# Design review: a minibinder against a Chloroflexota acylphosphatase

The binder covers one face of a helix, and the loops and strand residues around it, on an acylphosphatase from a Chloroflexota bacterium. This surface has a hydrophobic centre bordered by arginines and glutamates. All structures and binding effects described here are predicted by computation rather than measured in a laboratory.

Target sequence: MERVTVRVRGRVQMVGYRVFAEMAAERIGGIVGMVRNLPDGSTVEVVAEGQRPALDELLEELRVGPAHALVRGVDVEWNVAEGGFDRFRTIY

Starting binder, 63 residues: QSEEYYESLKAFFKENYREVDRFFRRRGYPPLLSAGRSYSDEELDRIFESYYPIFQELYGENQ

Here is the predicted structure of the unmutated complex.
Amino acid sequence: MERVTVRVRGRVQMVGYRVFAEMAAERIGGIVGMVRNLPDGSTVEVVAEGQRPALDELLEELRVGPAHALVRGVDVEWNVAEGGFDRFRTIY
Amino acid sequence: QSEEYYESLKAFFKENYREVDRFFRRRGYPPLLSAGRSYSDEELDRIFESYYPIFQELYGENQ
């Protein structure tokens, strides 16, 4: 079990990014964590925990985003899983 | 702008409407699509009108 913290920068808020991330995590399976819009208006943060292959699949989805997103950059940080999530969902 | 947000969500819905329906059904929302049926752009526009309040409830920025 690993943890990945992802910050996706660009035109990524107000384009359906959070529901896109939730749907991707559910489709892949074995992923818990959260997604949220950051207050800067241009960054979406994902914290996800799971097995590395599943998290790698999620990362590939996040680099693309939904059709109307413009992803300008992705910052990725890997850590050991800490627990505390029981599902993958949007937080505020 | 609110209108740009609405249009972006509608575009997302129209490209993913089967998965969106399944996603919300698993969360207890009633089904808004019939299995195996094709939908025109105009039909999807109308169906999105029913989904938009759900998107606002779950993902709205104003509280």

The target's Val19, Phe20 and Met23 form the centre, with Arg18, Glu22, Glu26 and Arg27 around them. The binder's first helix meets this surface through residues including Phe12, Glu19, Val20 and Phe23, and its second through Phe55 and Tyr59. Each step mutates the best design so far, the incumbent, and is compared with it.

## 1. F23W

F23W is predicted to be damaging. The binder's Phe23, in the first helix, lies against the target's Val19, Glu22, Met23 and Glu26. The tryptophan variant cannot be placed reliably on the target, perhaps because its larger ring does not fit between the helices. The starting design remains the incumbent.

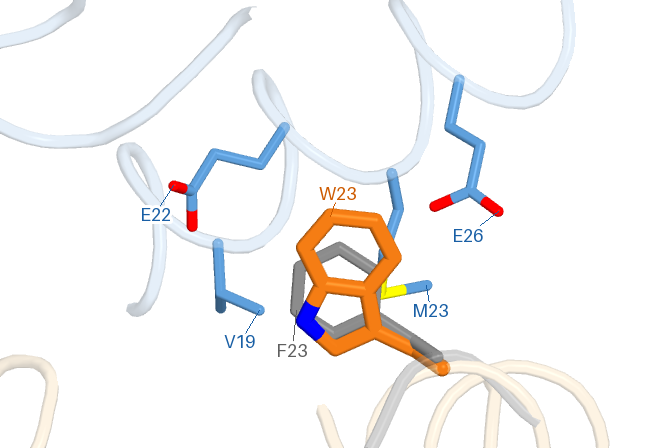
F23W is shown with the old side chain in gray, the new one in orange, and target residues Val19, Glu22, Met23 and Glu26 in blue. Dashes in these pictures mark polar contacts in a single prediction; the discussion ignores those that don't recur across predictions.

## 2. Y59L

Y59L, in the second helix, ranks lower and is dropped. The binder's Tyr59 contacts the target's Arg18, Val19, Glu22 and Thr90, with a hydrogen bond to Glu22 and a backbone hydrogen bond to Arg18. Leucine has neither the ring nor the hydroxyl, which may be why this variant's binding mode is uncertain.

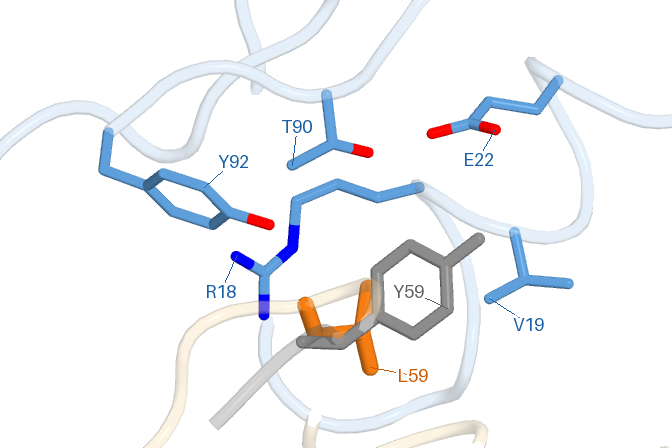
Y59L appears beside target residues Arg18, Val19, Glu22, Thr90 and Tyr92.

## 3. Q63F

The modelled interface deteriorates with Q63F, so glutamine stays. At the binder's C-terminus, Gln63 only grazes the target's Tyr92. A phenylalanine could in principle stack there, but the variant yields no trustworthy complex, and the slight original contact does not explain why.

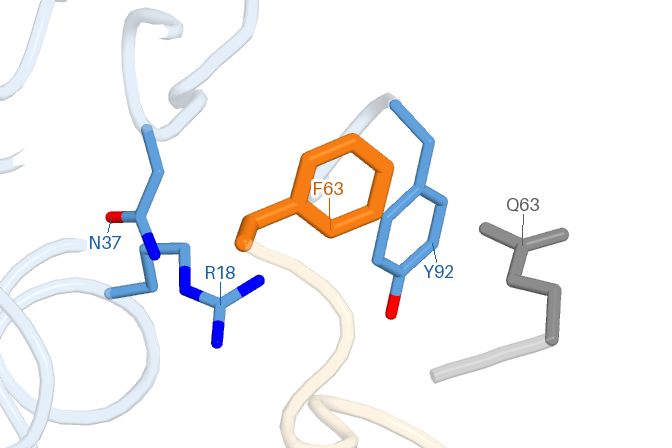
The Q63F variant is laid onto the earlier design's pose, near target residues Arg18, Asn37 and Tyr92.

## 4. F23L

F23L is predicted to be tolerated, ranking about level with the incumbent without replacing it. Leucine only brushes the target residues that the binder's Phe23 covers. Elsewhere, binder Asn16 reaches target Met23, while binder Arg27 gains a salt bridge to target Glu22 but approaches the like charge of target Arg89. These gains and losses may cancel.

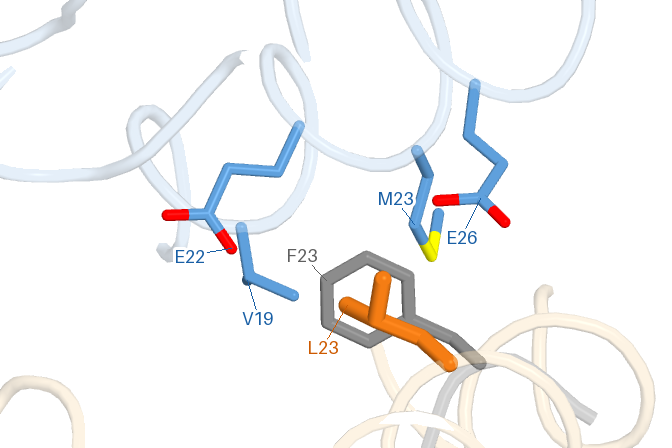
F23L is drawn with target residues Val19, Glu22, Met23 and Glu26.

## 5. Q1E

Q1E is predicted to be neutral and is not kept. The binder's N-terminal Gln1 has marginal contact with the target's Met14, and glutamate finds no lasting partner. Little seems to be at stake here.

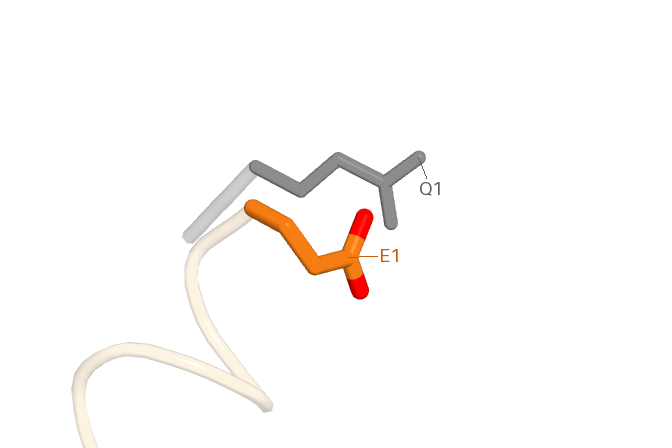
Q1E is shown with no target residue close enough to draw.

## 6. F12Y

F12Y, in the first helix, is predicted to be deleterious. The binder's Phe12 sits among the target's Val19, Phe20, Met23 and Pro66. With tyrosine, no dependable binding mode emerges, and the added hydroxyl plausibly lacks room or a polar partner in this hydrophobic site. The incumbent stands.

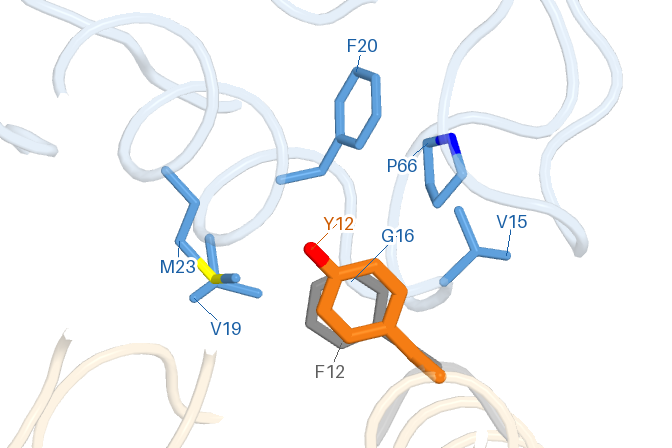
F12Y appears among target residues Val15, Gly16, Val19, Phe20, Met23 and Pro66.

## 7. E19Y

With E19Y the design ranks lower, and the mutation is discarded. From the first helix, the binder's Glu19 rests on the target's Met23 and forms a salt bridge with the target's Arg27. Tyrosine cannot preserve that charge pair, a likely cost, although the variant's placement is too uncertain to show its contacts.

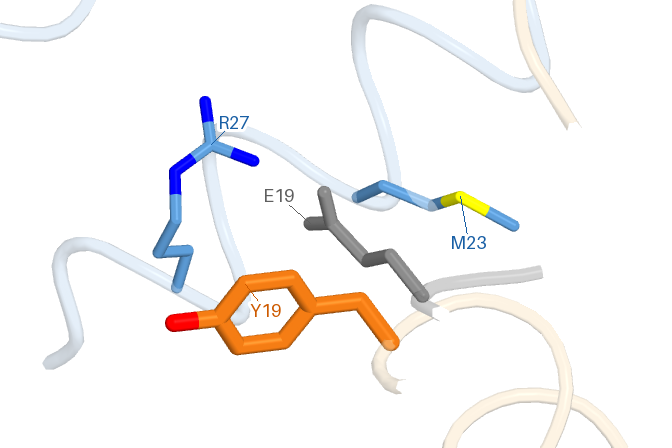
E19Y is shown beside target residues Met23 and Arg27.

## 8. F12W

F12W is predicted to be damaging and is set aside. Whereas the binder's Phe12 nestles against the target's Val19, Phe20, Met23 and Pro66, the tryptophan variant has no well-defined placement. Taken with F12Y, this suggests that the site resists side chains larger than phenylalanine.

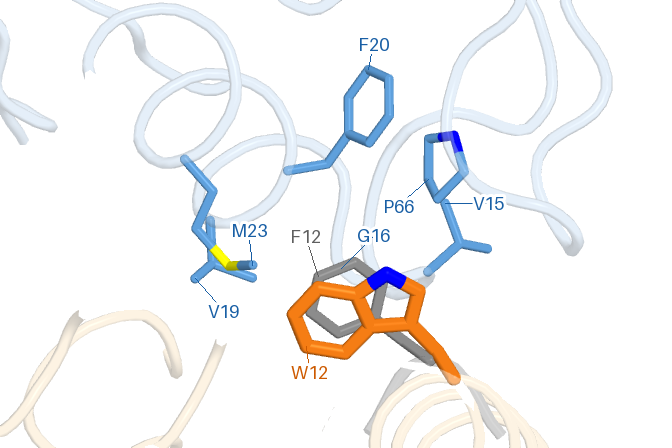
F12W is drawn with target residues Val15, Gly16, Val19, Phe20, Met23 and Pro66.

## 9. L32Y

L32Y is predicted to be advantageous, and the variant becomes the incumbent. Binder position 32 lies in the loop between the helices, where neither leucine nor tyrosine keeps contact with the target. The contacts do not explain the gain, though an effect on the binder's own fold is possible.

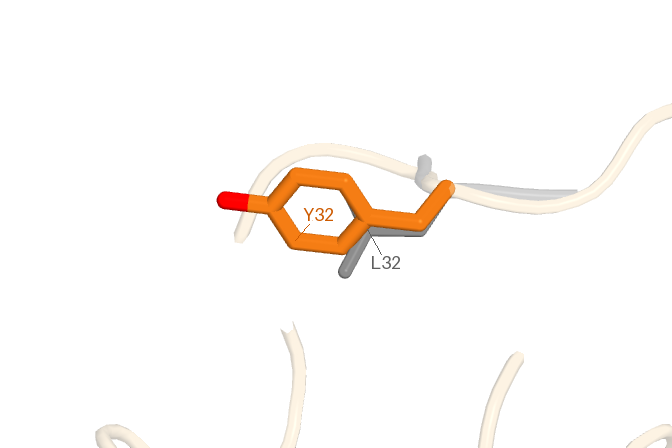
L32Y is shown with no target residue within drawing distance.

## 10. S34E

S34E leaves the ranking essentially unchanged and is not carried forward. Neither the binder's Ser34 nor its replacement engages the target steadily, so the added charge in this loop probably has little bearing on the interface.

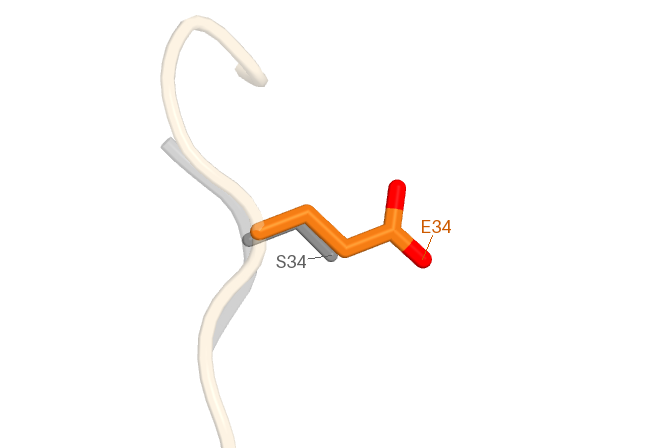
S34E appears without target residues, none being near enough to draw.

## 11. R27D

The modelled interface deteriorates with R27D, and arginine is retained. The binder's Arg27, in the first helix, forms a salt bridge with the target's Glu26, whereas aspartate pairs with the target's Arg89. The exchange may be poor because it also puts a negative charge near the former acidic partner.

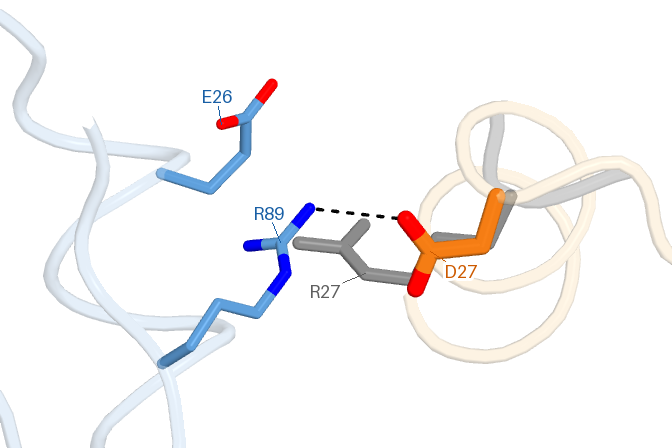
The binder's R27D is shown with target residues Glu26 and Arg89.

## 12. F55N

F55N is predicted to be severely deleterious and is rejected. The binder's Phe55 reaches from the second helix to cover the target's Val19. Small, polar asparagine probably cannot supply that hydrophobic contact, and the variant has no reliable position on the target.

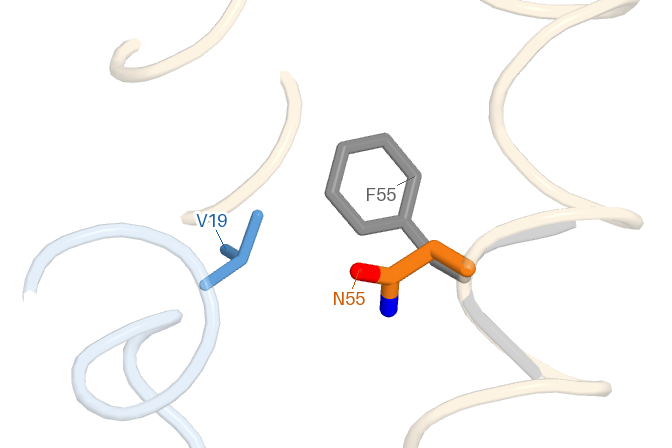
F55N is drawn beside the target's Val19.

## 13. R18H

R18H ranks higher and joins L32Y in the incumbent. Binder position 18 is in the first helix, but neither arginine nor histidine there touches the target consistently. Elsewhere, binder Tyr59 loses its contact with target Thr90, which offers no evident reason for the improvement.

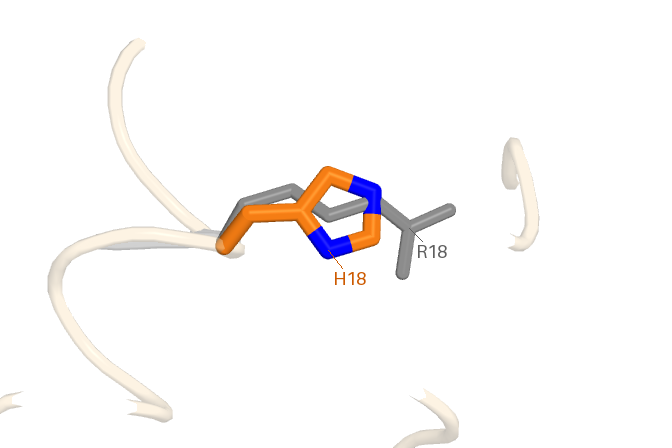
The binder's R18H is shown with no target residue near enough to include.

## 14. F23N

F23N is predicted to be damaging, so the incumbent holds. Asparagine keeps contact with the target's Met23 and hydrogen-bonds to its Glu26, but gives up the ring's packing against its Val19, Glu22 and Glu26. Binder Arg27 switches from target Glu26 to Glu22, while binder Tyr59 and Glu61 pick up target Thr90 and Met14, respectively. Since leucine is tolerated here, lost hydrophobic character is the likely cost.

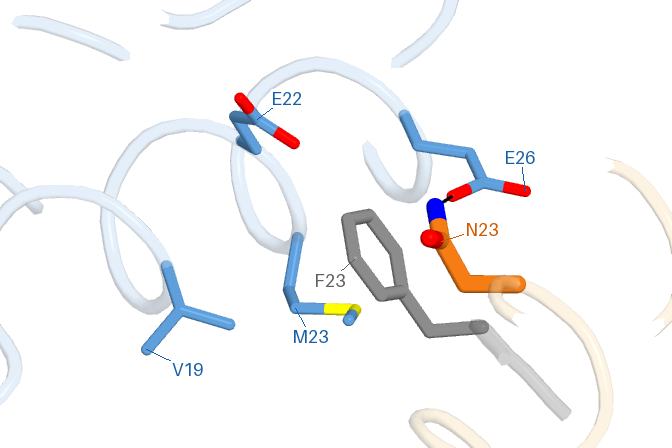
F23N appears with target residues Val19, Glu22, Met23 and Glu26.

## 15. F12L

The modelled interface improves greatly with F12L, which enters the incumbent. The binder's Leu12 keeps the contacts with the target's Val19, Phe20 and Met23, and exchanges the target's Pro66 for Gly16. A smaller, branched side chain may settle closer to the backbone at this glycine, consistent with the lower ranks of the bulkier tyrosine and tryptophan.

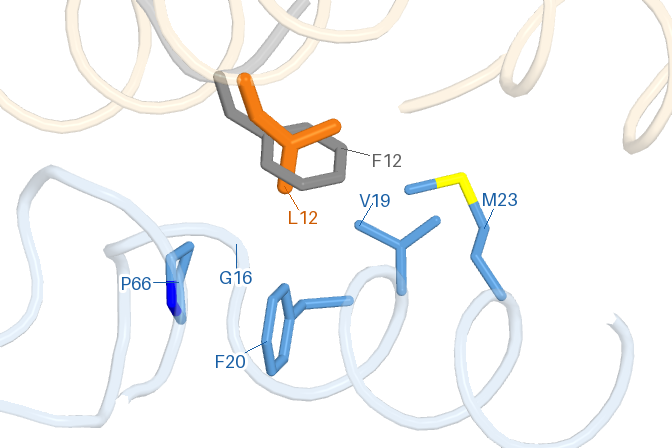
F12L is shown among target residues Gly16, Val19, Phe20, Met23 and Pro66.

## 16. F55Y

F55Y ranks far lower and is not adopted. Like phenylalanine, tyrosine contacts the target's Val19, but the binder's Leu12 now loses the target's Gly16 and Val19. Accommodating the hydroxyl may shift the binder on the hydrophobic centre. Together with F55N, this suggests that polar groups suit this position poorly.

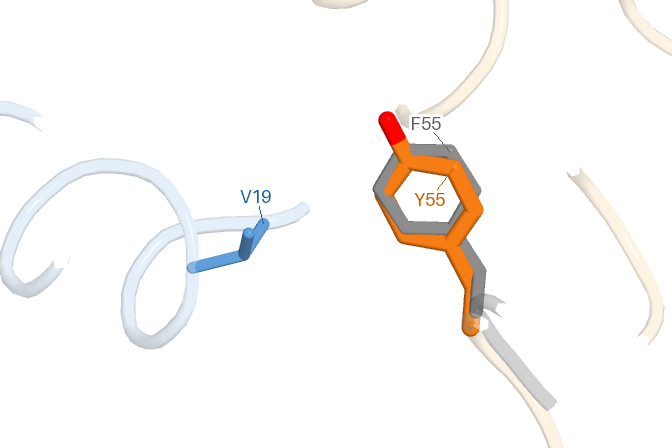
F55Y is drawn next to the target's Val19.

## The resulting design

The best design overall is F12L+R18H+L32Y, which ranks far higher than the start and has a confidently predicted interface.

Final sequence: QSEEYYESLKALFKENYHEVDRFFRRRGYPPYLSAGRSYSDEELDRIFESYYPIFQELYGENQ

Its periphery also differs from the starting model. Binder Glu4 forms a salt bridge with target Arg11, binder Ser8 hydrogen-bonds to target His68, and binder Gln63 rests against target Tyr92. Binder Glu61 contacts the target's Met14 in place of Arg18 and Asn37. None of these shifts can be assigned to a single mutation.

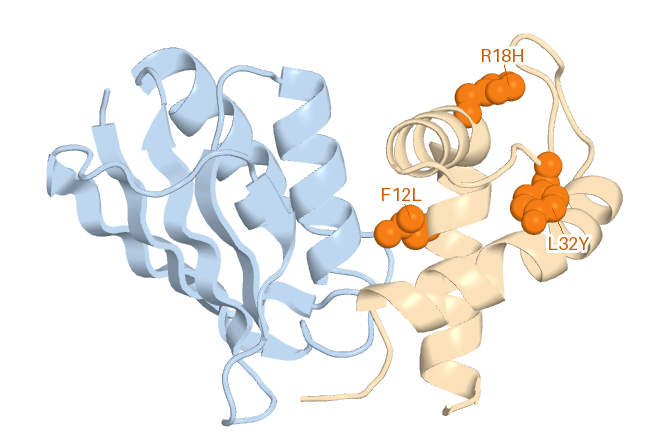
The whole final complex shows the target in pale blue and the binder in pale orange, with the side chains of F12L+R18H+L32Y as orange spheres.

## What this target wants from a binder

The predictions favor closely fitted hydrophobic side chains over the target's Val19, Phe20 and Met23. Binder position 12 does best with leucine, and position 55 with phenylalanine. Position 23 suits a moderately sized hydrophobic residue, either phenylalanine or leucine.

Around that centre, the models favor complementary polar groups: binder Tyr59 hydrogen-bonded to target Glu22, an acid at binder position 19 facing target Arg27, and a base at binder position 27 facing target Glu26. The binder's His18 and Tyr32 are also predicted to be beneficial, though neither contacts the target steadily.

The predictions argue most strongly against polar groups at binder position 55. They also disfavor rings larger than phenylalanine at positions 12 and 23, asparagine at 23, leucine at 59, phenylalanine at 63, and giving up the charge pairs made by positions 19 and 27.